Reshaping an antibody Fv against a bacterial RES domain-containing protein

Target sequence: MTHEHLHVYEVRPRKDKRGVDLISDALPFGRLWYAGADAVANAIGYAEHRSRSHDAVIRVFDESSNVIETHEHKGDFKEW

Starting Fv: VH: QVQLQESGPGLVKPSETLSLTCTVSGFSIDDHRGHWVRQAPGKGLEWLGVIGYEDDTDYNTPFTSRLTISVDTSKNQFSLKLSSVTAADTAVYYCARSLNLTLDHWGQGTLVTVSS VL: EIVLTQSPDFQSVTPKEKVTITCRASQSVEYDLHWYQQKPDQSPKLLIKHDDELESGIPSRFSGSGSGTDFTLTINSLEAEDAATYYCQQTDSEQWTFGQGTKLEIK

The predicted pose of the binder on its target:
Amino acid sequence: MTHEHLHVYEVRPRKDKRGVDLISDALPFGRLWYAGADAVANAIGYAEHRSRSHDAVIRVFDESSNVIETHEHKGDFKEW
Amino acid sequence: QVQLQESGPGLVKPSETLSLTCTVSGFSIDDHRGHWVRQAPGKGLEWLGVIGYEDDTDYNTPFTSRLTISVDTSKNQFSLKLSSVTAADTAVYYCARSLNLTLDHWGQGTLVTVSS
Amino acid sequence: EIVLTQSPDFQSVTPKEKVTITCRASQSVEYDLHWYQQKPDQSPKLLIKHDDELESGIPSRFSGSGSGTDFTLTINSLEAEDAATYYCQQTDSEQWTFGQGTKLEIK
Repeated sequence: MTHEHLHVYEVRPRKDKRGVDLISDALPFGRLWYAGADAVANAIGYAEHRSRSHDAVIRVFDESSNVIETHEHKGDFKEW
Repeated sequence: QVQLQESGPGLVKPSETLSLTCTVSGFSIDDHRGHWVRQAPGKGLEWLGVIGYEDDTDYNTPFTSRLTISVDTSKNQFSLKLSSVTAADTAVYYCARSLNLTLDHWGQGTLVTVSS
Repeated sequence: EIVLTQSPDFQSVTPKEKVTITCRASQSVEYDLHWYQQKPDQSPKLLIKHDDELESGIPSRFSGSGSGTDFTLTINSLEAEDAATYYCQQTDSEQWTFGQGTKLEIK
């Protein structure tokens, strides 16, 4: 019996100012990045879709590493 | 503008090591992932492996004993070494980058023939 | 390993007709199924990402659909320039795999 675990995502501004990184052990290779005006929203949306069958938390950071948004959800169709 | 260019010998002898370099411009390897994909003549695409952040690599399972992917960030290059080649390794070799899990830019490919 | 099986392997098609290519995954690949086009003697080109998102610059006659294990690439009104081989690809795991390819030729 395998227990589901919480998927944790971080959304952090890139040093090059071109967008954000999405960072998580739940991602293949651990890291993706997003650019453009909708970069944060797109990073959050992908994380929510990928982890929709798991409990997840997504923390968005500013350039000073302060958390400025927290998004949480419970996994769909989860049974205990 | 994002560009990738494969370079290396087009002919390699059996049992030797196939060695290729991908030179990239318009993006930093540190911020993306570099991939190698090959295509034997008349066949489909075969993913070989990836190198990414902090030189982390993942290889397609059949190649784990023969394949090394490395990066030289000072030259903005990443490289492929495939040891102990046979005629089955004859293919067009592509380098490509990924952003958001897709191979959105590819090199033009280079044919490597394994032959005596 | 996640195996992707495309159908058909080959199709001869008439311009202006609707073409459908399928990709079946051996397990769910949640939001991580992509499609590539490869014309003769060219590098592959990304068409559709994340099941159904059209890549910038790709004509709207191309569309993707499906979920879970069953996915479809559709060309709604085939053009002669669409003669190519089409590949699905999954990125749900760190072992990326392609389908075997579907070759389209124009009648």

The site on this RES domain-containing protein spans a loop carrying Pro28 and Phe29, a strand from Arg31 to Ala35, and a helix presenting Tyr46, His49 and Arg50. Nearby loops add Arg14, Asp16, Arg18 and Arg52. Binder residues are marked HC (heavy chain) or LC (light chain), and unmarked residues belong to the target. Numbering is sequential along each chain.

All structures and binding outcomes here come from computation, not from experiment. Each round changes the parent sequence, the best design so far, and its substitutions carry forward only if they improve on it.

Problem 1. How does HC N100D + LC E55D compare with the starting Fv?

Solution. It is predicted to bind worse and is dropped. HC Asn100 hydrogen-bonds to the Trp33 backbone and rests against Tyr34, while LC Glu55 has no lasting contact. The variant cannot be placed reliably on the target. Aspartate lacks asparagine's amide donor, which may matter beside the strand.

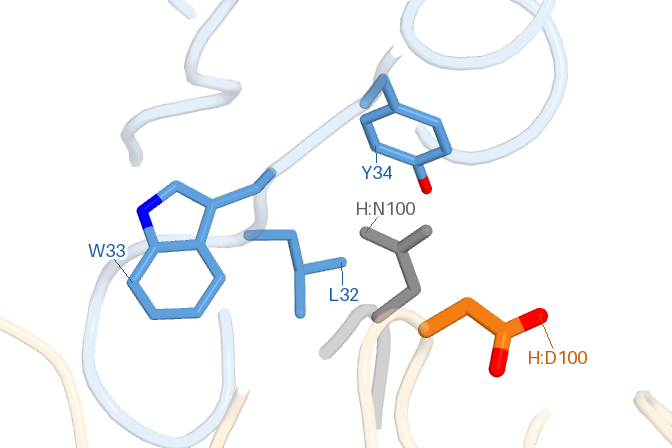
HC N100D is shown beside target Leu32, Trp33 and Tyr34, with the old side chain gray, the new one orange and the target blue. Dashes in these pictures mark polar contacts in a single prediction; the discussion ignores those that don't recur across predictions.

Problem 2. What follows from HC R33N + HC Y53H?

Solution. The pair is expected to reduce affinity greatly, so the parent sequence stays. HC Arg33 hydrogen-bonds to the backbone of Phe29 and Arg31 and lies against Phe29, while HC Tyr53 leans on Arg31. No dependable complex emerges. Asparagine may be too short to reach those backbone groups, though either substitution could contribute.

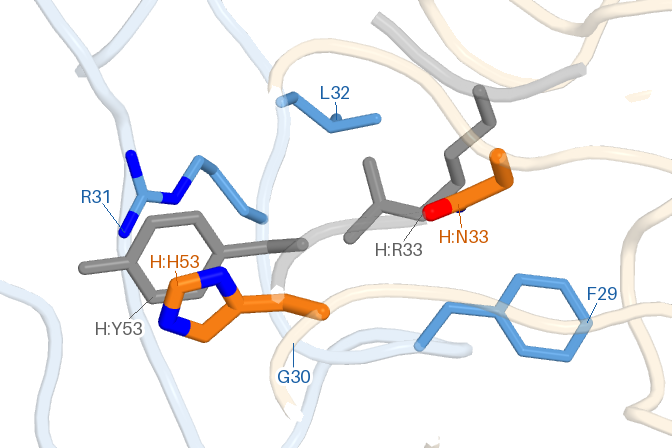
HC R33N + HC Y53H appears with target Phe29 through Leu32.

Problem 3. How does LC D92E + LC E94Y fare?

Solution. This variant is predicted to bind far worse and is discarded. LC Asp92 holds Arg50 through a salt bridge and a backbone hydrogen bond. LC Glu94 touches Pro28 and Phe29 and bonds to the latter's backbone. The new arrangement is uncertain, but two larger side chains could crowd this light-chain loop.

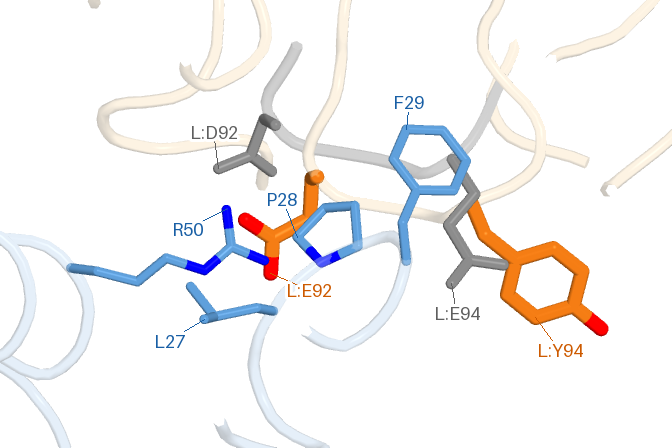
LC D92E + LC E94Y is drawn with target Pro28, Phe29 and Arg50.

Problem 4. What does HC L101V + LC Y31T do?

Solution. It is expected to reduce affinity sharply and is not kept. HC Leu101 nestles among Pro28, Leu32 and Tyr46, and LC Tyr31 meets Tyr46 and His49. With no trustworthy model of the variant, one can only infer that short, branched side chains leave this largely nonpolar surface poorly covered.

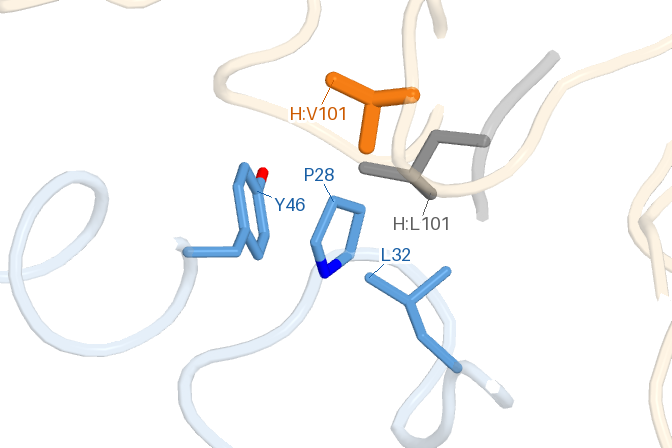
HC L101V sits among target Pro28, Leu32 and Tyr46.

Problem 5. What is the effect of HC H35R + LC D92Q?

Solution. The design is predicted to bind much worse, leaving the parent sequence in place. HC His35 only grazes Phe29, whereas LC Asp92 pairs with Arg50. The variant has no clear binding position. Glutamine cannot form the salt bridge, and the added arginine may suit an arginine-rich site poorly.

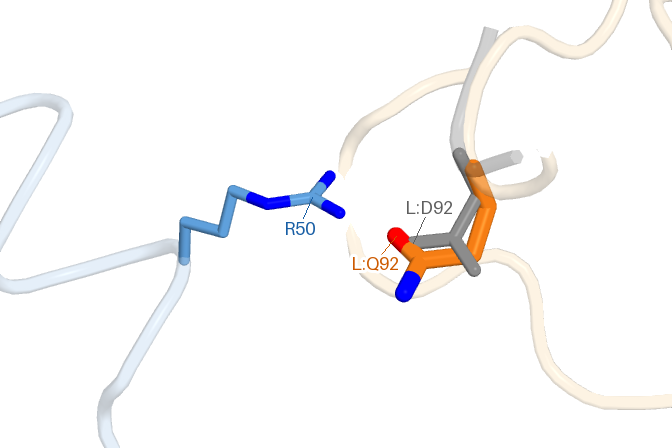
LC D92Q, laid onto the earlier design's pose, is shown with target Arg50.

Problem 6. How does HC E54D + LC E94N compare?

Solution. It is predicted to bind better and becomes the parent sequence. HC Glu54 has no persistent partner, but the shorter HC Asp54 forms a salt bridge with Arg31. LC Asn94 gives up Pro28 while keeping both the Phe29 contact and the bond to its backbone. HC Tyr53 also gains contact with Trp33. The new charge pair plausibly helps, although neither substitution is tested alone.

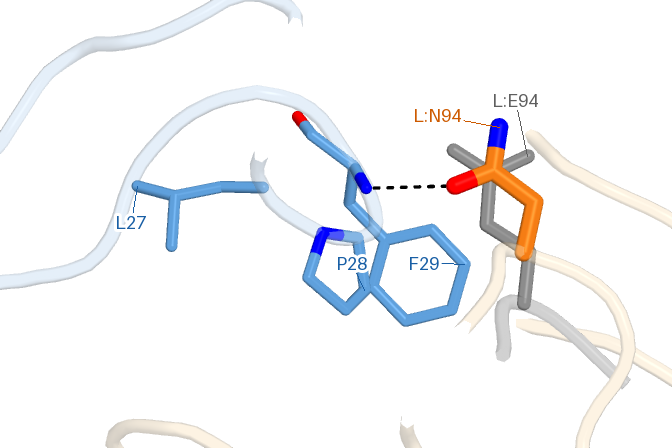
LC E94N appears beside target Leu27, Pro28 and Phe29.

Problem 7. What happens with HC R33Y + LC D32W?

Solution. These substitutions are expected to reduce affinity greatly and are dropped. HC Arg33 contacts Phe29 and bonds to the Arg31 backbone, while LC Asp32 hydrogen-bonds to Tyr46 and pairs with Arg50. The variant's placement is unresolved. Bulky rings probably cannot reproduce these directional polar contacts.

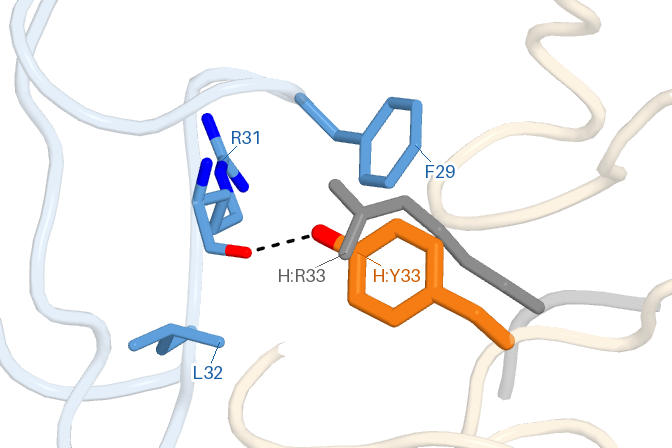
HC R33Y is drawn with target Phe29, Arg31 and Leu32.

Problem 8. How does HC D31E + HC N100V fare?

Solution. It is predicted to bind worse, and the parent sequence stands. HC Asp31 forms salt bridges with Arg14 and Arg18, touches Trp33 and makes a backbone hydrogen bond to it. HC Glu31 keeps Arg18 but loses Arg14 and Trp33, and it remains near the like-charged Asp16. HC Val100 touches Leu32 and Tyr34 but lacks the asparagine's bond to the Trp33 backbone. The lost polar contacts seem to outweigh the added packing.

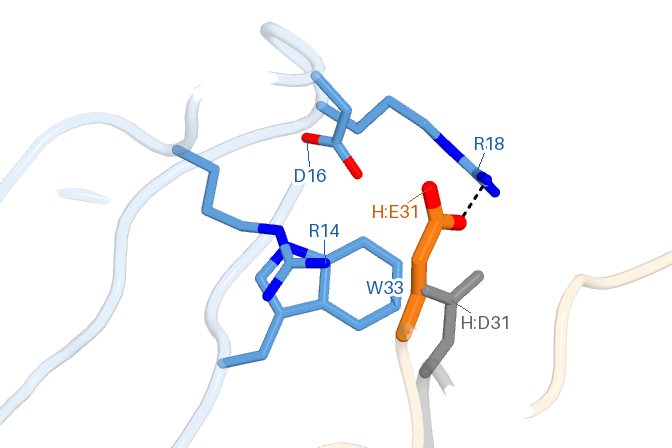
HC D31E is shown with target Arg14, Asp16, Arg18 and Trp33.

Problem 9. What results from HC D54N + LC D92E?

Solution. The variant is predicted to bind far worse and is set aside. HC Asp54 and LC Asp92 pair with Arg31 and Arg50 respectively, and no reliable complex shows what replaces those contacts. Neutralizing one acid and lengthening the other may disturb both pairs.

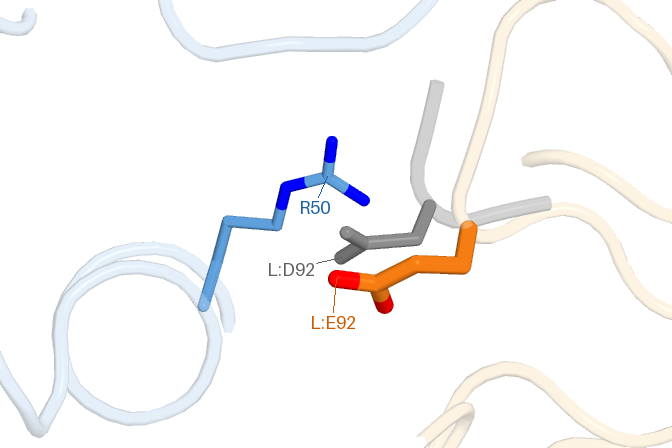
LC D92E appears next to target Arg50.

Problem 10. What does HC D31K + LC W96F do?

Solution. It is expected to reduce affinity severely and is not retained. HC Asp31 engages Arg14 and Arg18, and LC Trp96 lies against Phe29. The new geometry is uncertain, but lysine would probably repel both arginines, and phenylalanine offers Phe29 a smaller ring.

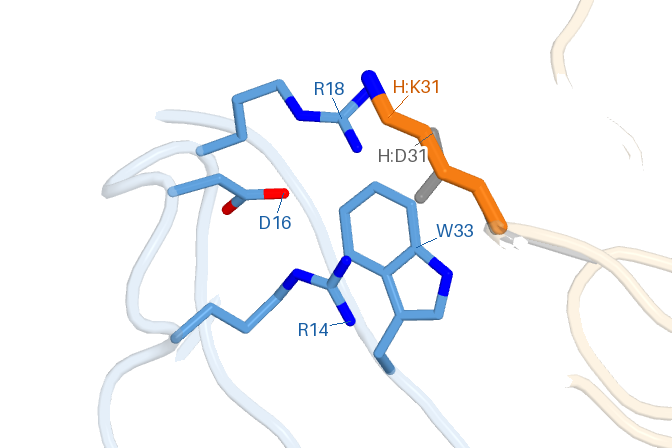
HC D31K, laid onto the earlier design's pose, is shown with target Arg14, Asp16, Arg18 and Trp33.

Problem 11. How does LC E30D + LC Y31K compare?

Solution. This pair is predicted to bind much worse and is dropped. LC Glu30 only skims Arg50 through His54, and LC Asp30 gains a salt bridge with Arg52. However, LC Lys31 loses the tyrosine's contacts with Tyr46 and His49, and the bridge from HC Asp54 to Arg31 disappears. The new charge pair apparently cannot offset these losses.

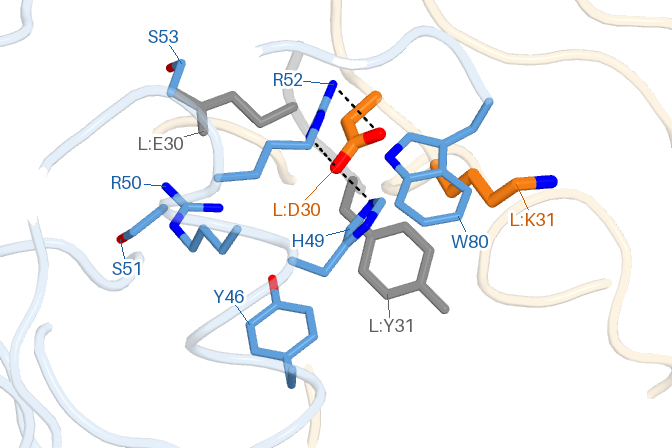
LC E30D + LC Y31K is drawn with target Tyr46, His49 through Ser53, and Trp80.

Problem 12. What follows from HC D58H + LC N94V?

Solution. The substitutions are expected to enhance affinity, and both enter the parent sequence. HC His58 meets Phe29, as the aspartate does. LC Val94 gives up the hydrogen bond to the Phe29 backbone but covers both Pro28 and Phe29. Less charge and more nonpolar surface probably suit this hydrophobic loop. Elsewhere, HC Asp30 gains backbone hydrogen bonds to Arg14 and Trp33, HC Arg33 reaches Trp33, and HC Asp31 no longer sits close to Asp16. HC Tyr53 stops leaning on Arg31, and HC Leu99 leaves Trp33.

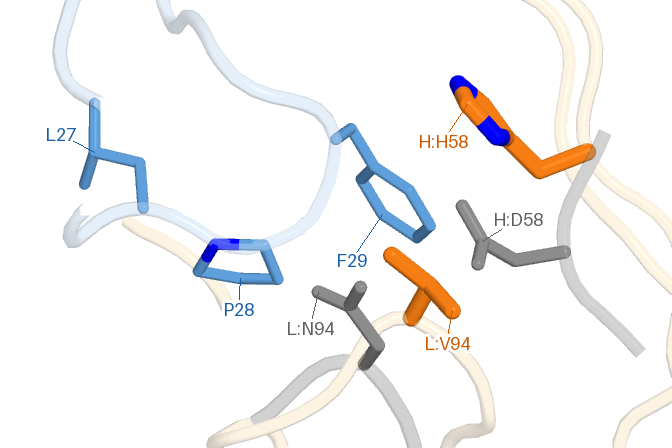
HC D58H + LC N94V appears with target Leu27, Pro28 and Phe29.

Problem 13. What is the effect of HC S28H + HC D54N?

Solution. The design is predicted to bind far worse and is discarded. HC Ser28 merely brushes Arg18, HC Asp54 now only grazes Lys15 and Arg31, and neither replacement holds a contact. These local changes do not explain so large a loss. It may be indirect, since HC Asp30 loses its backbone bonds and HC Asp31 again approaches Asp16.

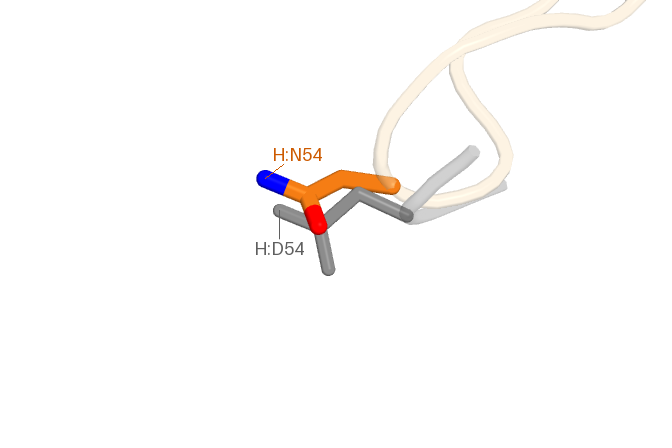
HC D54N is shown with the old binder laid onto the new pose and no target residue close enough to draw.

Problem 14. How does HC R33K + LC V94E fare?

Solution. It is expected to reduce affinity greatly, so the parent sequence stays. HC Lys33 keeps Trp33 but loses the arginine's Phe29 contact and its bond to the Arg31 backbone. LC Glu94 still touches Pro28 and Phe29 and regains the bond to the Phe29 backbone, while HC Asp30 loses its bond to Trp33. Positive charge alone seems insufficient at HC position 33, though returning an acid to the hydrophobic loop may also hurt.

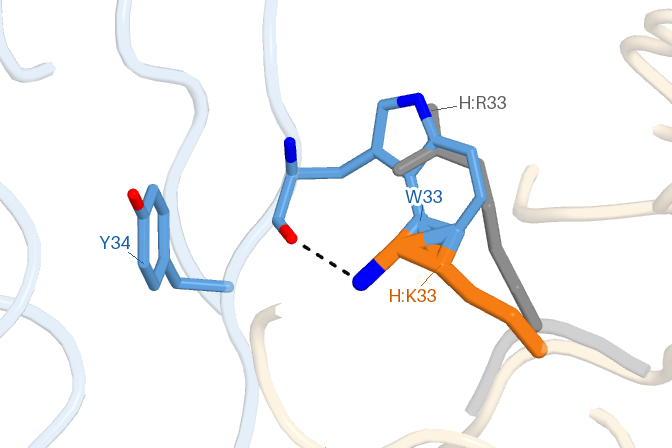
HC R33K is shown near target Trp33 and Tyr34, with the old binder laid onto the new pose.

Problem 15. What happens with HC Y53F + HC H58L?

Solution. The variant is predicted to bind much worse and is not kept. HC Tyr53 now rests against Arg14 and Trp33 and hydrogen-bonds to Asp21 and Arg31, while HC His58 touches Phe29. No dependable structure results. Phenylalanine may leave a bulky ring among polar groups with no hydroxyl to satisfy them, but the leucine could equally be responsible.

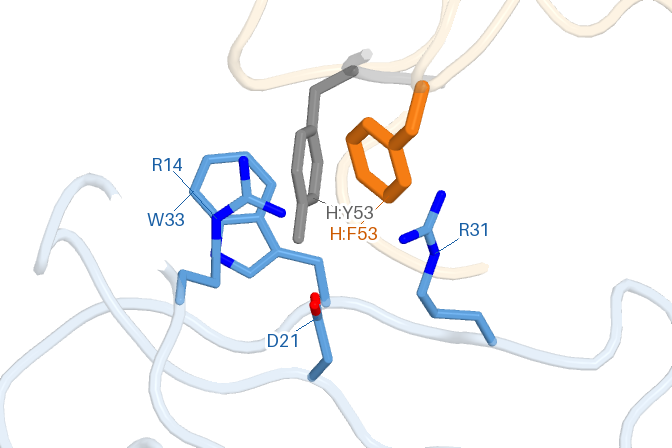
HC Y53F is drawn with target Arg14, Asp21, Arg31 and Trp33.

Problem 16. What does HC Y53V + HC L99Y do?

Solution. It is predicted to bind better and is carried forward. HC Val53 retains only the Trp33 contact, so the tyrosine's hydrogen bonds appear dispensable in this setting. HC Tyr99 settles against Tyr34, whereas HC Leu99 has no stable partner. HC Arg33 escapes the nearby positive charge of Arg31, although HC Asp30 loses its bond to Trp33 and LC Asp92 its salt bridge with Arg50. New aromatic packing and less repulsion may together outweigh those losses.

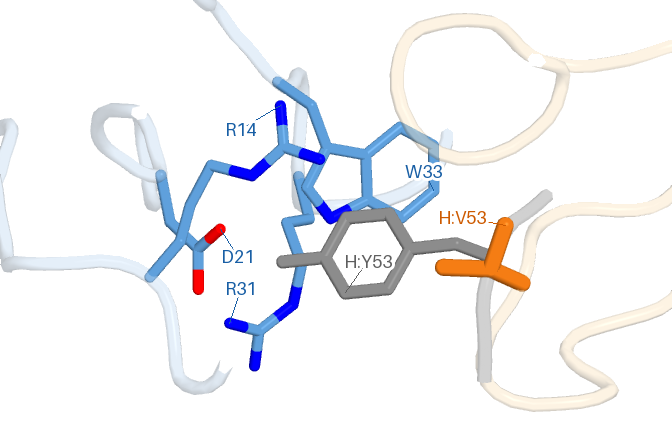
HC Y53V appears with target Arg14, Asp21, Arg31 and Trp33.

The best design overall comes from this round and is predicted to bind far better than the start, with a confidently modelled interface. It carries HC Y53V + HC E54D + HC D58H + HC L99Y + LC E94V.

Final Fv: VH: QVQLQESGPGLVKPSETLSLTCTVSGFSIDDHRGHWVRQAPGKGLEWLGVIGVDDDTHYNTPFTSRLTISVDTSKNQFSLKLSSVTAADTAVYYCARSYNLTLDHWGQGTLVTVSS VL: EIVLTQSPDFQSVTPKEKVTITCRASQSVEYDLHWYQQKPDQSPKLLIKHDDELESGIPSRFSGSGSGTDFTLTINSLEAEDAATYYCQQTDSVQWTFGQGTKLEIK

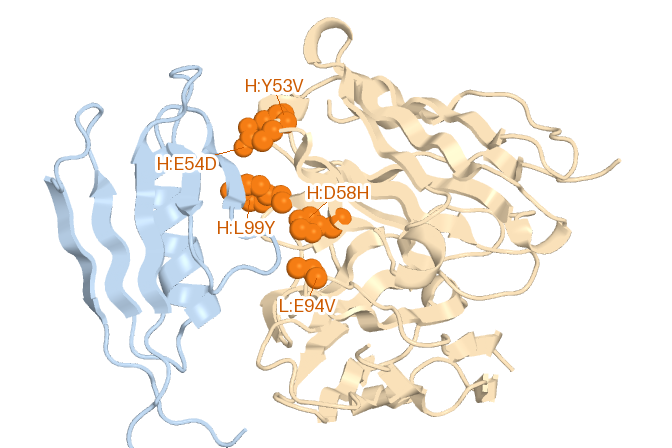
The whole final complex shows the target in pale blue and the binder in pale orange, with side chains that differ from the start as orange spheres.

The predictions favor a binder that encloses Phe29, here with HC Arg33, HC Trp47, HC Val50, HC His58, LC Val94 and LC Trp96. Arginine seems especially suited to HC position 33, where it also reaches the Arg31 backbone, and every variant replacing it is predicted to bind far worse. Nonpolar or aromatic side chains suit the other target rings: HC Val53 at Trp33, HC Tyr99 at Tyr34 and HC Leu101 at Tyr46. A ring is also favored at LC Tyr31, which ends up against Arg52 and Trp80, as is a neutral amide at HC Asn100, which finally bonds to Tyr34.

Around this core, the models prefer short acids facing target arginines, with HC Asp31 at Arg14 and Arg18 and LC Asp32 at Arg50. They also favor keeping HC Asp54 and LC Asp92, although the final contacts do not explain why. Because all substitutions come in pairs, each preference is an inference. On that basis, the predictions argue against adding positive charge near the target's arginines, replacing polar anchors with bulky rings, and shrinking HC Leu101, LC Tyr31 or LC Trp96.